Nanobody design against an Arcobacteraceae globin

The target is a globin from Arcobacteraceae: MDYKISKTTFGEKPHFELPKPLFYKELGEKGLVELFNKFYDLLVESDISNFFPQDEKELAKVKAHNVKFFIEACGGPKYYSEEVGHFDMMKAHEPFSITEKARTEWLGCMQEVLKDVKISEEAKKSFWEYLEKFSKHTVNVDTGIKLPEDIVKV

Starting nanobody, numbered sequentially along the chain: QVQLQESGGGLVQPGGSLRLSCAASGFTFSDYYLYWVRQAPGEGREWVSVIRRDGGRTYYADSVKGRFTIARDNVKNTLYLLMDSLKSDDTAVYYCAAMKYRPLFVPGLLHWGQGTQVTVSS

In silico complex, binder last:
């Protein structure tokens, strides 16, 4: 599977849909948890590893919290909303520098783990399109378009 | 084990002031980002202010800029919100919250206090 990562135009807020129910139906809650375990195994070894705990106990807490967000987004049980209530988490990123480089690395790790998932291409594409557009909403640092060699100092 | 307890809420007239406090225990306070978040009746939770771990940078929602001041005392393990020029729109339950790891494309893991009621009434 070779899904595109399009560069964020600074300030853009593209319209996106949540993943189709097909994704959660085919993958299931257990499958989504396994996907995120593999995803986080890559993230902690990636160029953005400094965003994540290196301690296994703390990492497990972060993983458990974050997978609840995606279970709910994909149409599963509302674990995340029941835990934290309604909170505008896009606005919660505003105080923190989120770069296009960090977005690209995060998406690249997810793309890699999706290769091995045995579900329909329609389901994978639905999830990917959601992530690719959703993540653009959080990028809040203007790195300019004339710095392709600049690896973005994170 | 993270414990957060807000205090200082109450009834105040428009234009008045309040100071909220949040006493923290059960964790290394200086390792955490700290939030004030509010929830008006029938509304979702709205972040109000964030202060970084070292206290050097503060952030405010547009609705409160210039009127509210967030501060932290890492010796006393206490977070503060000084609220000036209060308006009826500021009526809400105010929560302190703590987060160890910054958010990255997923909301961070927040530990919540119990909340304190602020009522601004003419």

All structures and binding outcomes here come from computation, not measurement.

Problem: Does pairing V50E in the binder's CDR2 with F105R in CDR3 strengthen its hold on the target?

Solution: No, predicted binding gets far weaker, so the starting design remains the template, the best design so far. Its Val50 touches target Pro95, while Phe105 nestles among target Ile98, Arg103, Trp106 and their neighbours. The variant cannot be placed reliably. Burying charges at these largely nonpolar contacts is probably costly, though neither swap is tested alone.

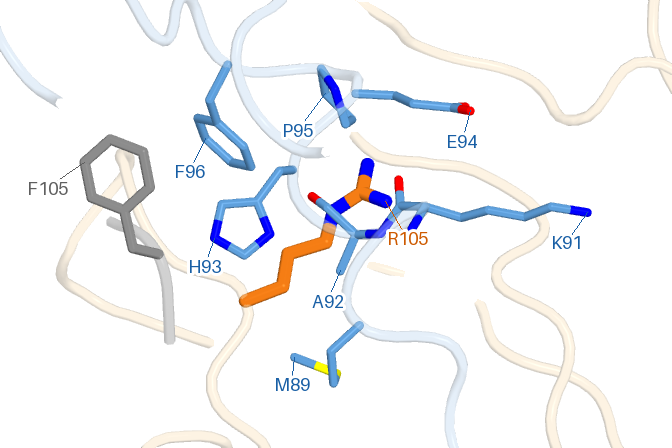
F105R is overlaid on the earlier pose near target His93 and Phe96, with the old side chain gray, the new one orange and target residues blue. Dashes in these pictures mark polar contacts in a single prediction; the description keeps to bonds found in a majority of the models.

Problem: Suppose F29L is swapped into CDR1. Would that be an upgrade?

Solution: No, the prediction is more of a wash, and the template stays. Neither phenylalanine nor leucine makes lasting contact with the target here, which likely explains the indifference.

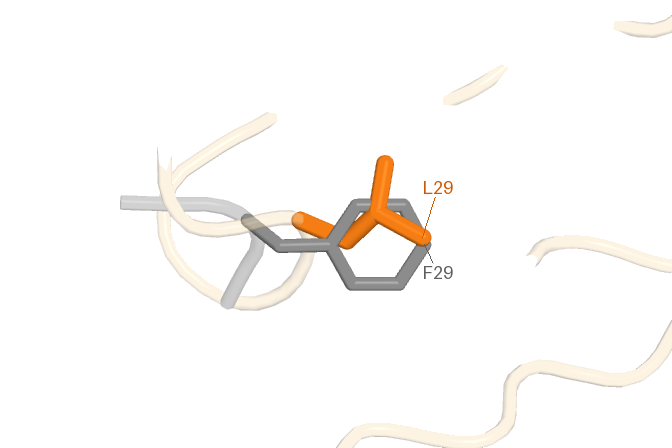
F29L is shown with no target residue near enough to draw.

Problem: Say whether P103N with F105Y, both in CDR3, raises binding.

Solution: It doesn't; it sharply lowers predicted binding, and both are dropped. The template's Pro103 rests against target His93 and Phe96, but the variant has no dependable pose to compare. Asparagine may loosen the loop, or tyrosine's hydroxyl may suit the pocket by target Trp106 poorly.

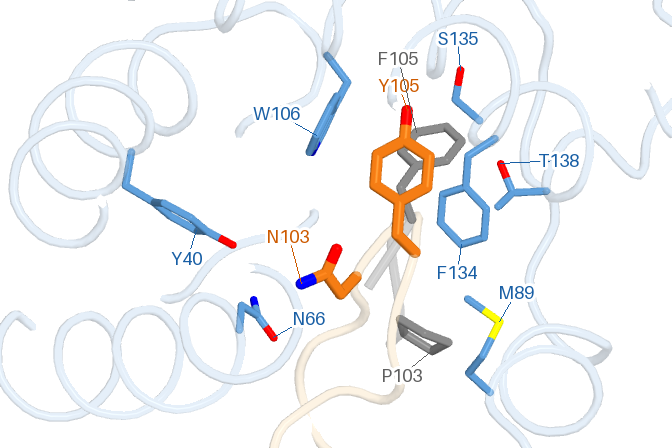
F105Y and P103N appear with target Tyr40, Asn66, Trp106 and Phe134.

Problem: How does the CDR3 variant with R102N and F105I fare against the template?

Solution: It is predicted to fare better and becomes the template. Asn102 keeps arginine's contacts with target Phe51 and Phe96 and its hydrogen bond to the Ser97 backbone, so the charge seems dispensable. Ile105 gives up several contacts, including a backbone bond to target His93, but stays against Trp106 and reaches Phe134. Binder Tyr35 also gains target Ala92 and Pro95. A smaller hydrophobe may seat the loop better, although the credit belongs to the pair.

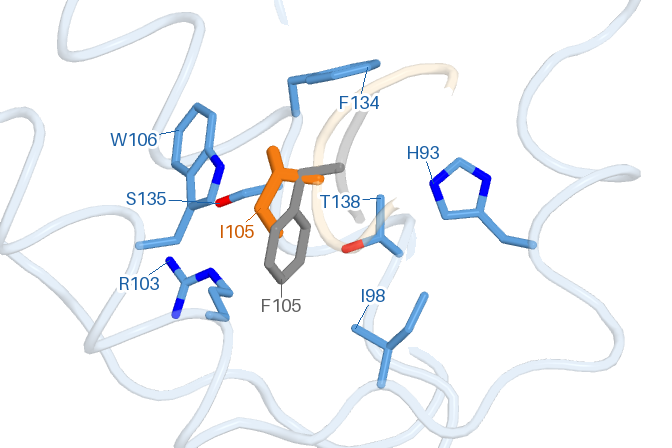
F105I is shown among target Arg103, Trp106, Phe134 and Ser135.

Problem: Do P103Y and L110W, both in CDR3, strengthen the binder's grip?

Solution: No, modelled binding gets far weaker, and the template is kept. Its Pro103 sits against target His93 and Phe96, and its Leu110 against target Phe87. The variant finds no trustworthy placement, so its contacts cannot explain the loss. Either large ring may crowd the interface, and removing proline may also relax the loop's shape.

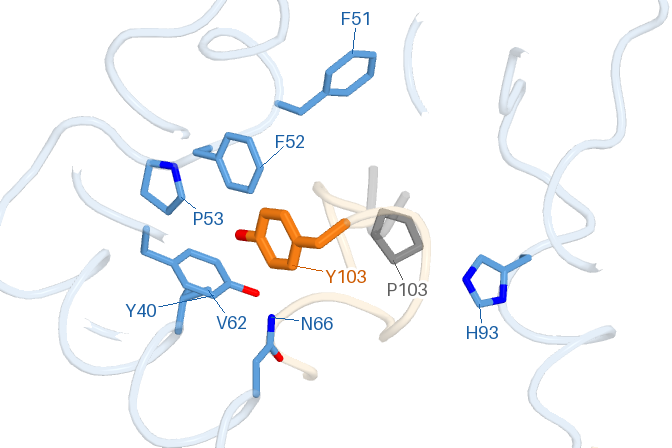
P103Y appears with target Tyr40, Phe51, Asn66 and His93.

Problem: Suppose CDR1 takes Y33N. Is that an upgrade?

Solution: Yes, it is a predicted upgrade and is carried forward. Asn33 touches target Pro95 and Phe96 just as tyrosine does, so the differences lie elsewhere. The binder's framework Trp47 gains target Phe87, Ala92 and a hydrogen bond to the Asp88 backbone, while binder Arg45 and Arg52 lose hydrogen bonds. The smaller side chain may let the framework settle more snugly.

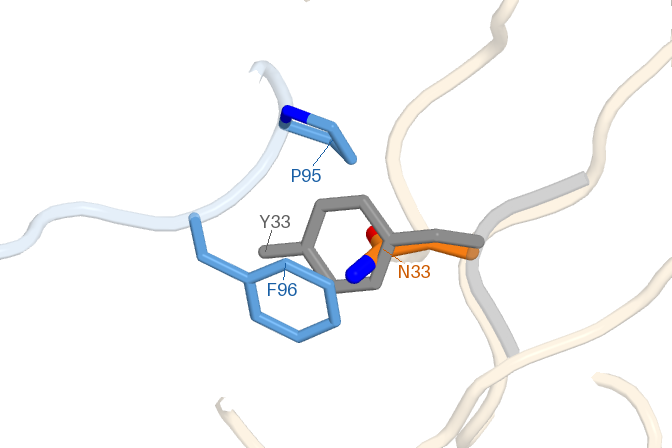
Y33N sits beside target Pro95 and Phe96.

Problem: Say whether N102P with V106P, both in CDR3, raises binding.

Solution: It doesn't; it greatly lowers predicted binding, and the template stands. Pro102 still meets target Phe51 and Phe96 but loses the hydrogen bond to Ser97. Pro106 trades target Trp106 for Phe69 and loses valine's backbone bond to His93. With prolines already at binder positions 103 and 107, this particular loop may be too constrained.

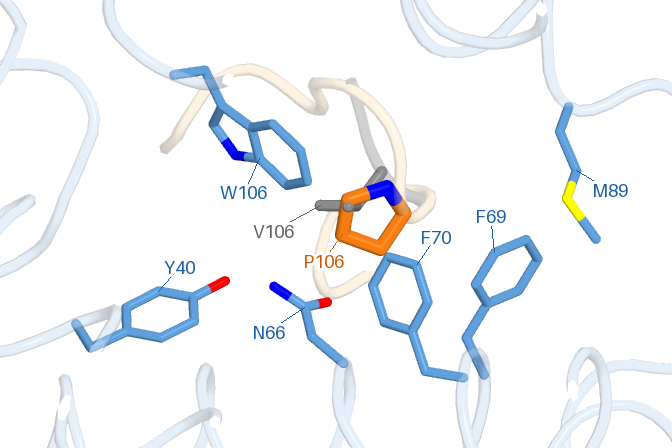
V106P appears with target Asn66, Phe69, Phe70 and Trp106.

Problem: How does the variant with R57K in CDR2, plus I105V and V106P in CDR3, compare with the template?

Solution: It fares better in the model, and all three enter the template. Position 57 makes no lasting target contact either way. Val105 lets go of target Arg103 but keeps Trp106, Phe134 and Ser135. This time Pro106 preserves the contacts with target Asn66, Phe70 and Trp106 and the bond to His93. Proline is thus tolerated here, which casts suspicion on Pro102 in the previous step's loop. The contacts do not clearly explain the gain.

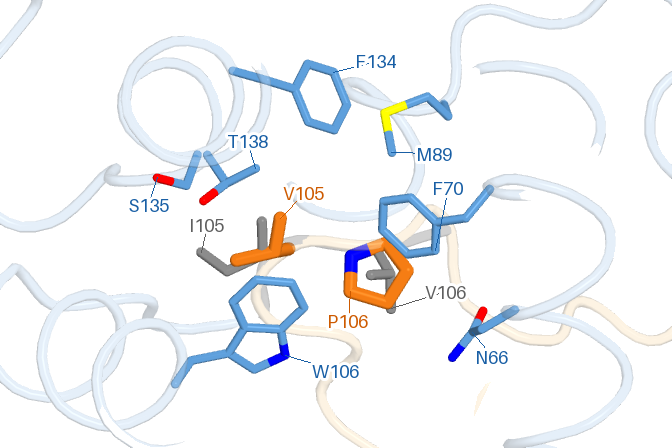
I105V and V106P are shown among target Asn66, Phe70, Trp106 and Phe134.

Problem: Do M99L, N102P and P103D, all in CDR3, tighten the hold on the target?

Solution: Yes, they strengthen predicted binding, and this variant takes over as the template. The pose shifts, with Leu99 keeping methionine's contact with target Phe96. Pro102 lies against target Phe51, Phe96 and Ile98, and its backbone bonds to His93. Asp103 leaves proline's place by target His93 and Phe96 to hydrogen-bond with Tyr40, Asn66 and the Phe51 backbone. Aspartate offers a carboxylate and a backbone NH, both of which proline lacks. This new neighbour may be why Pro102 now fits, though no swap is isolated.

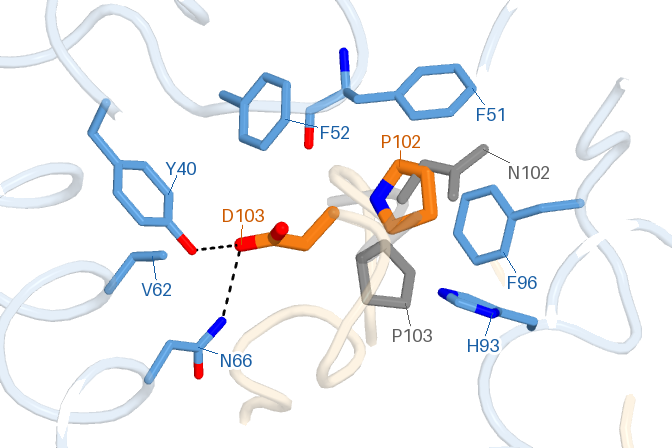
N102P and P103D are shown with target Tyr40, Phe51, Asn66 and His93.

Problem: Suppose N33Y in CDR1 is combined with D103P and V105F in CDR3. Would that be an upgrade?

Solution: No, it is a steep predicted downgrade, and none is kept. These swaps restore starting residues, and the pose moves. Pro103 forfeits the bonds to target Tyr40, Asn66 and Phe51. Binder Tyr33 loses target Pro95, and the bulkier Phe105 exchanges target Phe69 for Leu131. Lost polar anchoring and added bulk may both contribute.

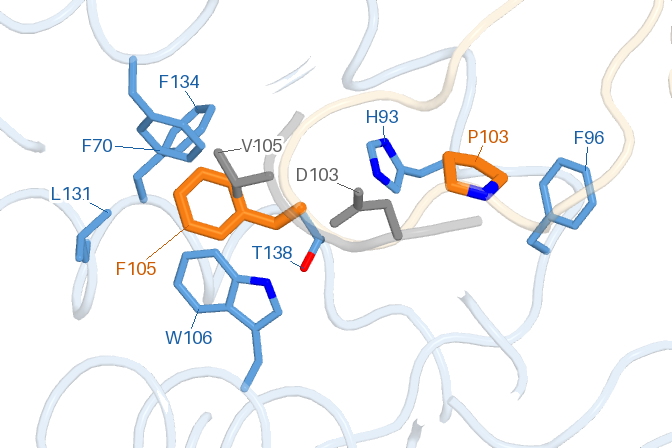
V105F and D103P appear with target His93, Phe96, Trp106 and Leu131.

Problem: Say whether P102V in CDR3 raises binding.

Solution: It doesn't; computed binding falls greatly, so Pro102 stays. Valine still touches target Phe51 and Phe96 but loses Ile98 and the backbone bond to His93. It bonds to the target's Phe51 backbone instead, while binder Asp103 loses that same link. This lone swap suggests that proline's ring holds this version of the loop in register.

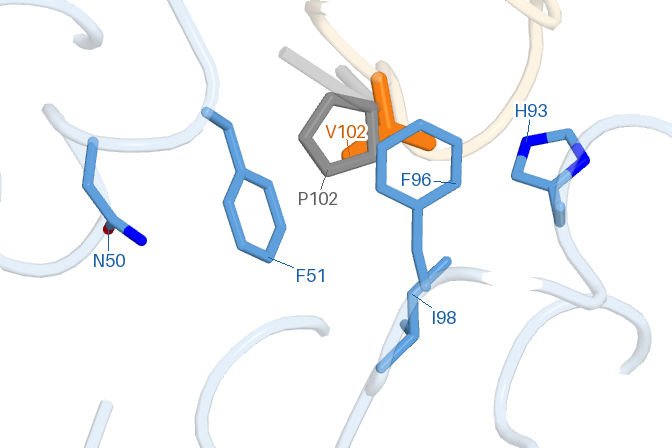
P102V is shown near target Phe51, His93, Phe96 and Ile98.

Problem: How does the variant with R52Y in CDR2 and L104N in CDR3 compare with the template?

Solution: It is predicted to fare far worse, and the template is unchanged. There, Arg52 leans on target Pro95, while Leu104 contacts target Trp106 and Thr138 and bonds through its backbone to His93. The variant's placement is uncertain. A polar amide plausibly replaces leucine poorly beside tryptophan, but binder Tyr52 could also be responsible.

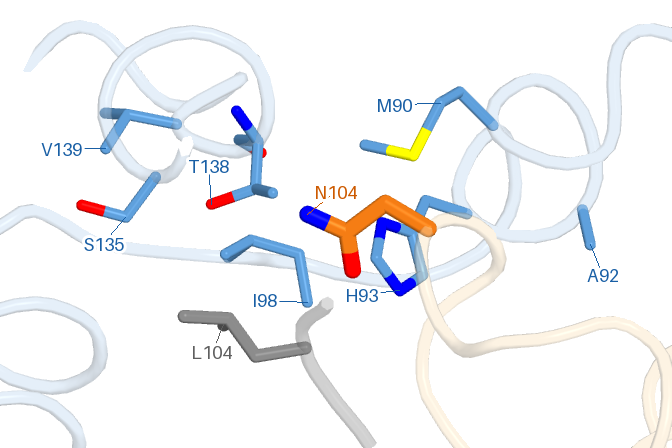
L104N is overlaid on the earlier pose near target His93, Ile98 and Thr138.

Problem: Does the CDR3 pair P102I and D103S strengthen binding?

Solution: No, predicted binding gets weaker, and the pair is set aside. Like valine, Ile102 loses target Ile98 and the bond to His93. Ser103 still bonds to target Asn66 and gains a backbone bond to Trp106, but loses Tyr40 and Phe51. The short hydroxyl seems to replace only part of aspartate's network.

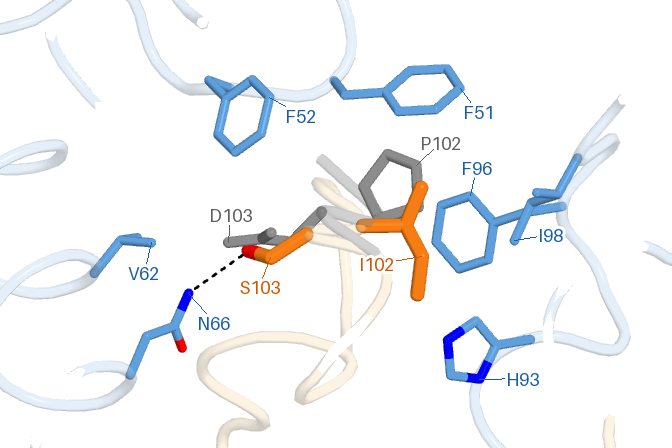
P102I and D103S appear with target Phe51, Asn66, His93 and Phe96.

Problem: Suppose L109I is swapped in late in CDR3. Would that be an upgrade?

Solution: No, the model makes it more of a wash, and the template keeps Leu109. Isoleucine retains target His65 and trades Lys61 for Val62. With small gains and losses elsewhere, this site appears to accept either hydrophobic shape.

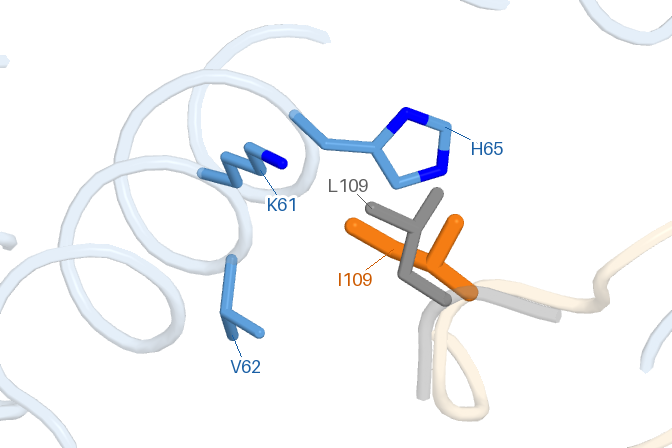
L109I sits by target Lys61, Val62 and His65.

Problem: Say whether putting P102E and D103Y into CDR3 raises binding.

Solution: It doesn't; it sharply lowers modelled binding, and neither is adopted. The pose shifts, and Glu102 only grazes target Phe51, His93, Phe96 and Ile98. Tyr103 touches target Phe52 and Asn66 without aspartate's hydrogen bonds, though its backbone bonds to Trp106. Binder Arg45 and Trp47 also lose hydrogen bonds. Charge against a greasy patch and a large ring in aspartate's place may together displace the binder.

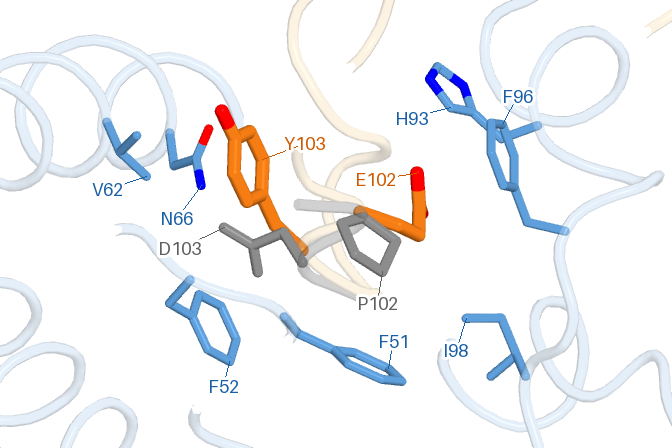
D103Y and P102E are shown with target Phe51, Phe52, Asn66 and Phe96.

The best design comes from the ninth step and is predicted to bind far better than the start, from which it differs by Y33N, R57K, M99L, R102P, P103D, F105V and V106P. Its interface is modelled with confidence.

Final sequence: QVQLQESGGGLVQPGGSLRLSCAASGFTFSDYNLYWVRQAPGEGREWVSVIRRDGGKTYYADSVKGRFTIARDNVKNTLYLLMDSLKSDDTAVYYCAALKYPDLVPPGLLHWGQGTQVTVSS

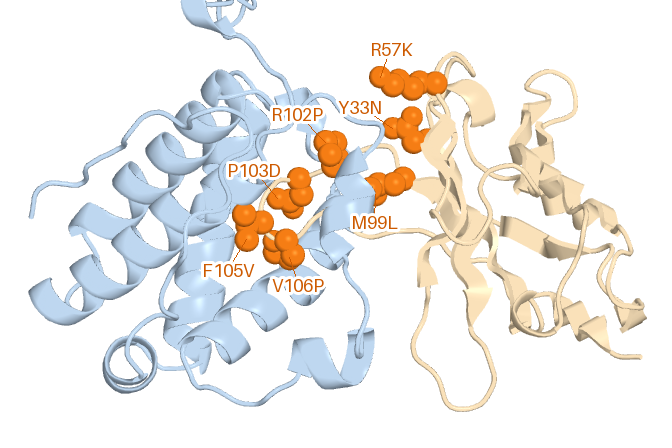
The whole final complex shows the target in pale blue and the binder in pale orange, with side chains that differ from the start as orange spheres.

Against this globin, the predictions favor an interface carried by a compact, mostly hydrophobic CDR3. They favor Pro102 against target Phe51, Phe96 and Ile98, when paired with Asp103 bonding to target Tyr40 and Asn66. Next come leucine at 104, a small aliphatic residue at 105 and proline at 106, which together cover target Phe69, Phe70, Trp106 and Phe134. Outside that loop, asparagine is preferred to tyrosine at binder position 33, beside target Pro95 and Phe96, while framework Val37, Arg45, Trp47 and Trp112 gather around target Phe87.

The predictions disfavor replacing the binder's Pro102 once Asp103 is present. Judging only from combined swaps, they also disfavor proline at both of those positions, tyrosine at 103, a polar residue at 104, and bulk or charge at 105. Conservative swaps at 29 and 109 make little predicted difference.